Researcher: What surface does the binder cover on this target, an ankyrin repeat-containing domain protein from Catenaria anguillulae PL171?

The target: MCDDGLTDEELADLVRTGGKRQVQFVAMWLQAGYVVEDVHDVIEAACEMGCVEVLQGWADGHEVSFEPDEMDEMCVAAVNGRGPTVPVLEWMLDNGWDMSDLEEYASEAGNLEALKWWEDKQP

The starting minibinder, 89 residues long: MRSKEEAEEYIKELKEITLDFVLDKLEKNKNIDEETLEEVEKSLEKELDKIEAEFLAEIEGASDKEIQEIKQKYKKALIDLALKFIKKN

Here is the predicted structure of the unmutated complex.
Amino acid sequence: MCDDGLTDEELADLVRTGGKRQVQFVAMWLQAGYVVEDVHDVIEAACEMGCVEVLQGWADGHEVSFEPDEMDEMCVAAVNGRGPTVPVLEWMLDNGWDMSDLEEYASEAGNLEALKWWEDKQP
Amino acid sequence: MRSKEEAEEYIKELKEITLDFVLDKLEKNKNIDEETLEEVEKSLEKELDKIEAEFLAEIEGASDKEIQEIKQKYKKALIDLALKFIKKN
């Protein structure tokens, strides 16, 4: 089997464990529009690790089409992750994601930064 | 005008990302001695400079829309070059 590219598992692993150079390359890969059989794990890793540049690379290089429950899963990943949460939440809001349940997810995660951020966004 | 200046900085940044990624990957995941790694670095820099020159020539008369398409083309070229170097070394 010809291995002419990085697998979705390799990309996600680079995001979770890689340094700045590795994360930048993943963003570049996605911006180029390379086919990733299942991008879900890569985007989940980016949400967990606070890697907005990966999220933006994905959006720039692909037709983003997540179902509502997938968007919910990414919000959960962001509030439970090890990376900076707020930059990911800002990116999601700027990109029109439905974040109706964010307060619930952030409360369950004990993520006070996310809760404060969400409260500041409410009218 | 401003678009072309941004494109020039764009390709330089992508070259650096590509070079650093390949060298880091080879250092960590291969039993490559220092002399061989230096040879790979020099060879890769030559290929990167060639791609940069081709990119700059192609955007010379390009519209802003064409520049975006050319950016995508050369991103793919840089990624393919990186994978080629990792696979062969």

Modeller: Its first and third helices cover a largely helical patch of the target, where hydrophobic Phe25, Met28, Trp29, Ala32 and Tyr34 are bordered by Arg21, Gln22, Gln24 and Gln31. Every structure here, and every gain, loss or tie, is a computed estimate rather than a measurement.

Researcher: What if the binder takes Phe21 to Trp, Leu78 to Tyr and Ile79 to Leu? Phe21 touches the target's Leu14, Gln22 and Phe25; Leu78 touches Met28; Ile79 touches Phe25, Met28, Trp29 and Tyr34.

Modeller: Predicted affinity is far lower, with no reliable bound arrangement. Larger rings and a differently branched side chain may spoil the fit, but no single swap can be blamed.

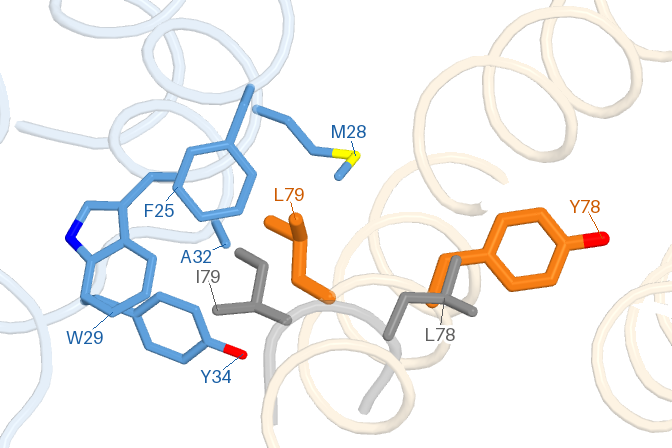
Ile79 to Leu and Leu78 to Tyr near the target's Phe25, Met28 and Trp29, with old side chains gray, new ones orange and target residues blue. Each close-up shows one of several predicted models, with close polar atoms joined by dashes; some don't hold up in repeat predictions, and the text doesn't count them.

Researcher: And Lys76 to Tyr with Ile79 to Thr? Lys76 lies against the target's Ala32 and makes a backbone hydrogen bond to Tyr34, another of Ile79's partners.

Modeller: This mutant is a much poorer predicted binder, without a dependable placement. Threonine may be too small and polar for that hydrophobic cluster, though the tyrosine could contribute.

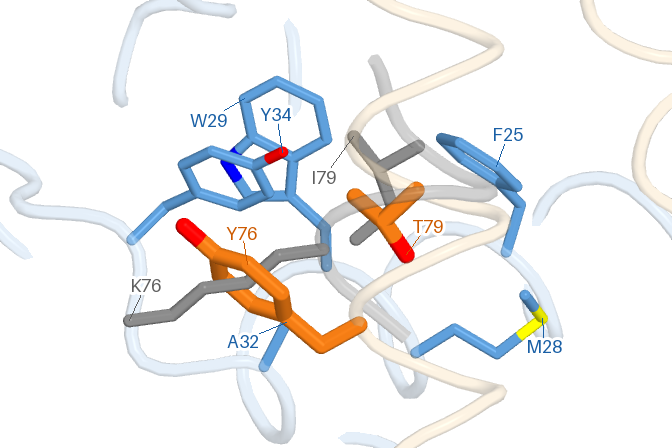
Ile79 to Thr and Lys76 to Tyr beside the target's Trp29, Ala32 and Tyr34.

Researcher: What about Gln68 to Lys, where the binder has no lasting target contact?

Modeller: Predicted affinity is higher, making this the running best. The lysine finds no steady partner either, and the binder's Lys75 loses the target's Ala32, so contacts don't explain the gain.

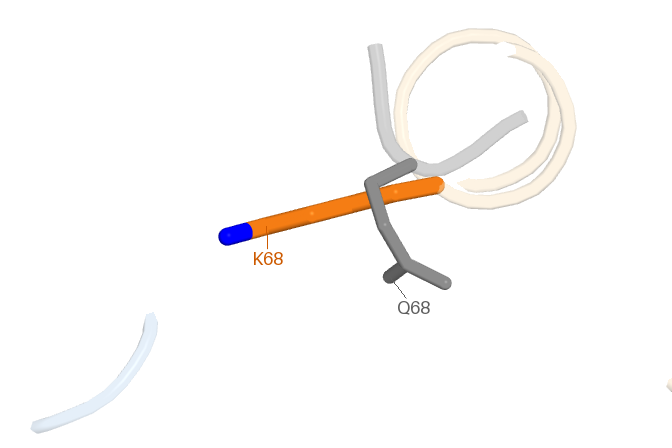
Gln68 to Lys, with no target residue near enough to draw.

Researcher: With Lys68 kept, take Ile17 to Thr. The isoleucine rests against the target's Arg21, Gln24 and Phe25.

Modeller: That alone makes predicted affinity far lower and the docking uncertain. Threonine keeps the branching but is shorter and carries a hydroxyl, so hydrophobic bulk probably matters here.

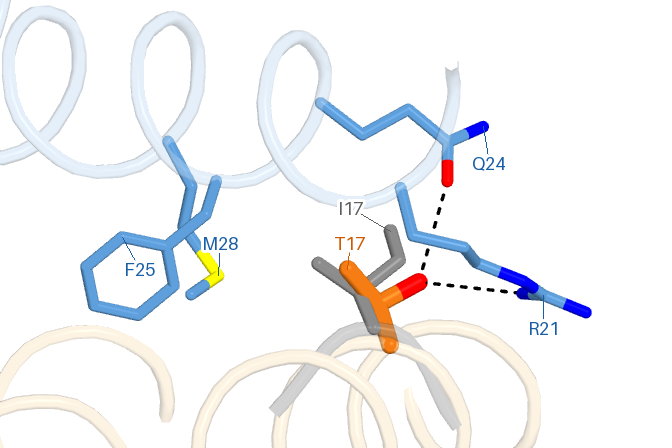
Ile17 to Thr near the target's Arg21, Gln24, Phe25 and Met28.

Researcher: How does Lys87 to Leu fare? That lysine, late in helix three, touches the target's Asp3.

Modeller: It makes a far poorer predicted binder, with no trustworthy complex. A positive side chain likely suits this acidic stretch better than a hydrocarbon.

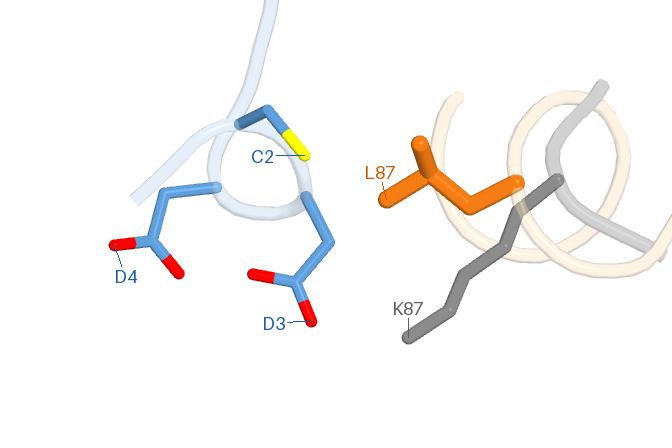
Lys87 to Leu beside the target's Cys2, Asp3 and Asp4.

Researcher: Consider Lys25 to Pro with Lys75 to Phe. The binder's Lys25 grazes the target's Glu10, while Lys75 meets Met28 and Gln31.

Modeller: Predicted affinity ends up much lower, and the binding position is unresolved. Proline could disrupt helix one, or phenylalanine could crowd the interface.

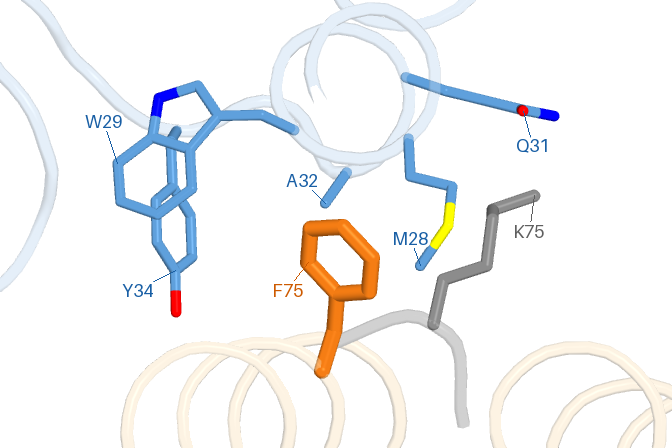
Lys75 to Phe near the target's Met28, Gln31 and Ala32.

Researcher: What of Glu16 to Lys with Ile79 to Lys? Glu16 forms a salt bridge with the target's Arg21, and Ile79 sits in the hydrophobic cluster.

Modeller: The pair gives a much poorer predicted binder that lacks a convincing placement. One lysine would face a like charge and the other would bring charge among nonpolar groups; either could be costly.

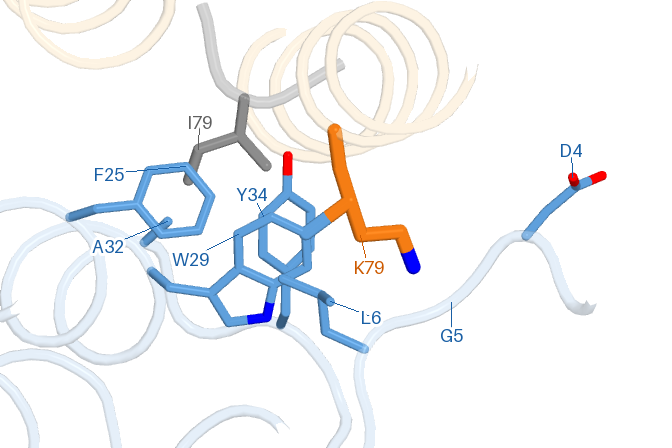
Ile79 to Lys by the target's Phe25, Trp29 and Tyr34.

Researcher: Suppose we combine Lys76 to Met, Leu83 to Ile and Lys87 to Glu. In the running best, they touch the target's Tyr34, its Gly5 and Trp29, and its Asp3, respectively.

Modeller: Far lower predicted affinity results, with no credible docking. Repulsion between glutamate and the target's aspartates is plausible, but the swaps aren't separated.

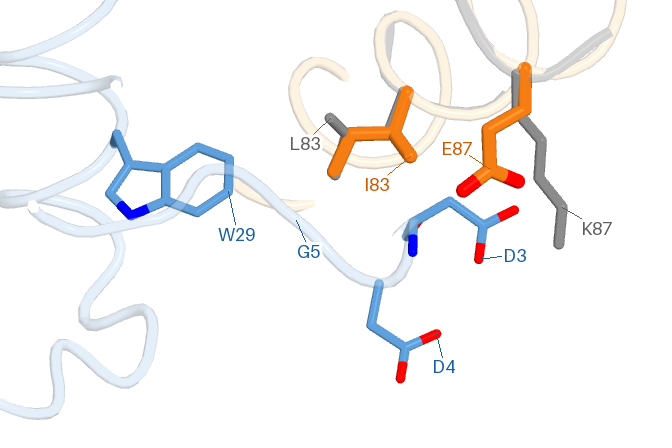
Leu83 to Ile and Lys87 to Glu, overlaid on the earlier design's pose, near the target's Asp3, Asp4, Gly5 and Trp29.

Researcher: And Glu69 to Ala with Lys75 to Val? Glu69 has no steady partner; Lys75 lies along the target's Met28 and Gln31.

Modeller: This is a better predicted binder, and both swaps join the running best. Ala69 has no steady partner either, while Val75 touches Met28 and Ala32. The binder's Ile17 gains Met28, and Phe21 trades the target's Leu14 for Gln22. Compact, nonpolar valine may suit this spot, though alanine's support for the helix could also count.

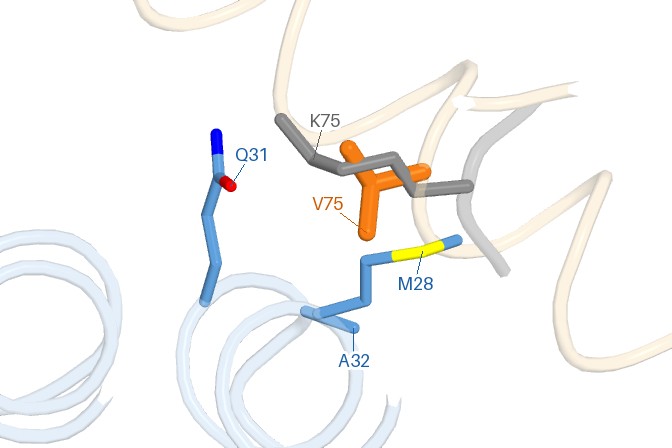
Lys75 to Val beside the target's Met28, Gln31 and Ala32.

Researcher: Take Glu13 to Asp, Thr18 to Leu and Asp80 to Phe. Glu13 pairs with the target's Arg21 and hydrogen-bonds to Gln24, Thr18 brushes Met28, and Asp80 hydrogen-bonds to Tyr34.

Modeller: Predicted affinity is much lower, and no bound position is dependable. Aspartate may not reach glutamate's partners, and phenylalanine can't keep the bond to Tyr34, but each swap's share is unknown.

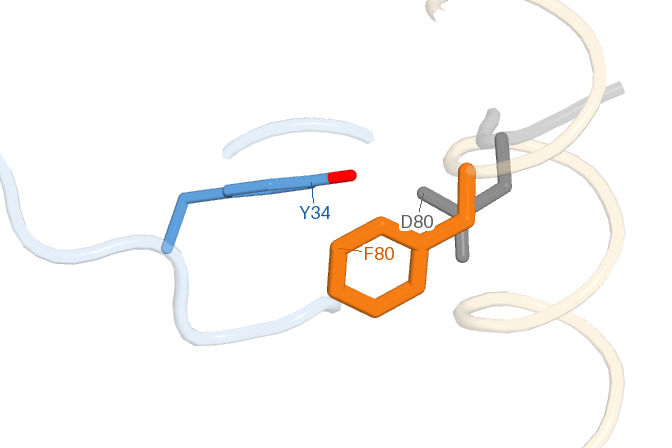
Asp80 to Phe next to the target's Tyr34.

Researcher: What does Ala82 to Glu do? The alanine sits against the target's Phe25.

Modeller: By itself it yields a far poorer predicted binder, with no reliable pose. There is probably little room beside that ring, especially for a charge.

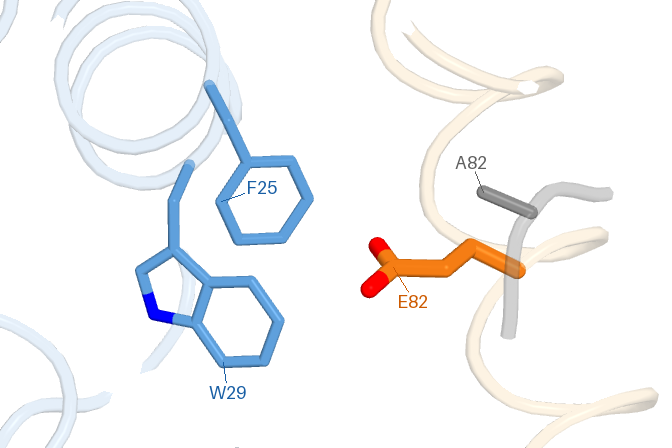
Ala82 to Glu near the target's Phe25 and Trp29.

Researcher: How about the binder's Leu14 to Trp, Val75 to Leu and Ile79 to Arg? All three touch the target's Met28; Val75 also meets Ala32, and Ile79 the aromatic rings.

Modeller: Here predicted affinity is far lower and the complex uncertain. Arginine in the hydrophobic cluster is a reasonable suspect, although Ile79 never changes alone in these mutants.

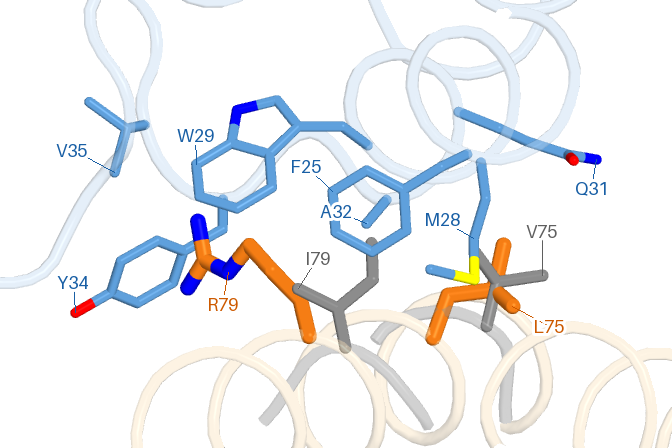
Ile79 to Arg and Val75 to Leu near the target's Phe25, Met28, Trp29 and Ala32.

Researcher: What if Leu14 to Trp comes with Lys71 to Asn and Leu83 to Met? The binder's Leu14 touches the target's Met28, Lys71 skims Gln31, and Leu83 meets Trp29.

Modeller: Predicted affinity is higher, so the running best takes all three. Trp14 keeps Met28, Asn71 still only skims Gln31, and Met83 reaches Leu6 as well as Trp29. The binder's Phe21 regains the target's Leu14. Flexible methionine may fill the space better, but the credit can't be divided. Tryptophan is evidently tolerated, which points to the other swaps in the previous mutant.

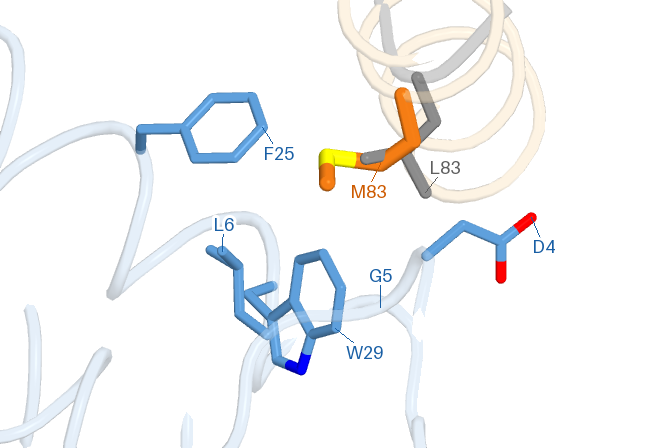
Leu83 to Met by the target's Leu6, Phe25 and Trp29.

Researcher: Now Glu13 to Lys with Gln72 to Asp? Glu13 hydrogen-bonds to the target's Gln24. Gln72 rests on Ala32 and bonds to the backbone of Gln31 and Ala32.

Modeller: That is a much poorer predicted binder. Lys13 hardly reaches Gln24, and Asp72 bonds only to Gln31. The binder's Val75 and Lys76 lose Ala32, and Lys68 loses a contact it has acquired with the target's Asp60. Aspartate is shorter and normally can't donate hydrogen bonds, which may loosen this edge, though Lys13 could matter too.

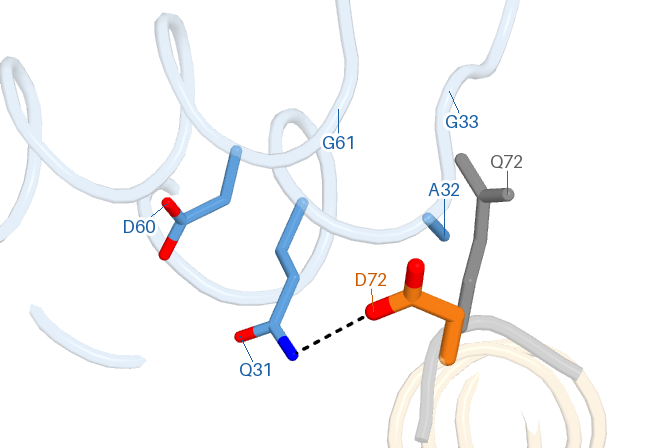
Gln72 to Asp near the target's Gln31, Ala32 and Asp60.

Researcher: And Glu16 to Tyr, Leu78 to Trp and Lys87 to Leu? Glu16 and Lys87 form salt bridges with the target's Arg21 and Asp4, respectively, and Leu78 touches Met28.

Modeller: Much lower predicted affinity follows, without a convincing complex. Neither salt bridge can form, and the Lys87 swap alone was already very damaging in an earlier design.

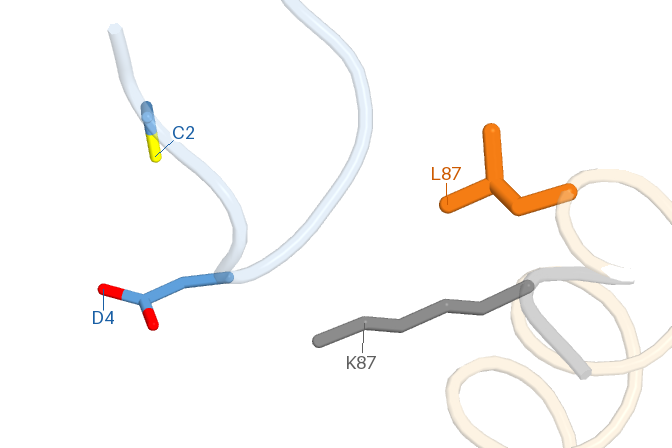
Lys87 to Leu beside the target's Cys2 and Asp4.

Researcher: What about Gln72 to Ala alone, at the position that bonds to the backbone of the target's Gln31 and Ala32?

Modeller: Predicted affinity is lower. Alanine only grazes those residues, so the lost hydrogen bonds and packing are the likely cost.

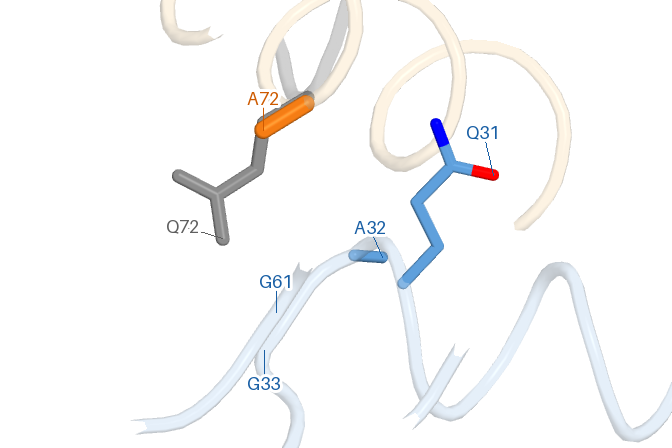
Gln72 to Ala near the target's Gln31 and Ala32.

Researcher: Which design comes out best overall?

Modeller: The one carrying Leu14 to Trp, Gln68 to Lys, Glu69 to Ala, Lys71 to Asn, Lys75 to Val and Leu83 to Met. It is a far better predicted binder than the start, with a confidently modelled interface.

Its sequence: MRSKEEAEEYIKEWKEITLDFVLDKLEKNKNIDEETLEEVEKSLEKELDKIEAEFLAEIEGASDKEIKAINQKYVKALIDLAMKFIKKN

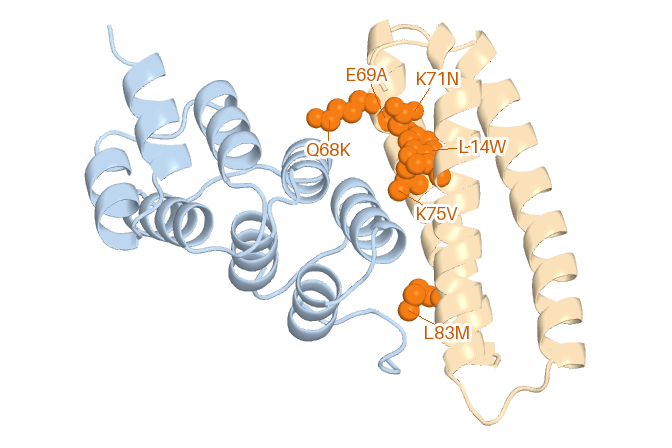
The final complex, with the target pale blue, the binder pale orange and side chains changed from the start as orange spheres.

Researcher: So what does this target want from a binder?

Modeller: The predictions favor a close hydrophobic fit around the target's Phe25, Met28 and Trp29, supplied by the binder's Ile17, Phe21, Leu78 and Ile79, with small Ala82. Trp14, Val75 and Met83 fit too, though each arrives with other swaps. At the rim, they favor acidic Glu16 and Asp20 facing the target's Arg21, positive Lys87 facing its aspartates, Gln72 bonding to its backbone, and Asp80 bonding to Tyr34.

The clearest things to avoid, from single swaps, are a small polar residue at binder position 17, a large charged one at 82, and losing Lys87 or Gln72. Combined swaps also argue, less directly, against replacing Ile79, enlarging Leu78 or reversing the rim's charges.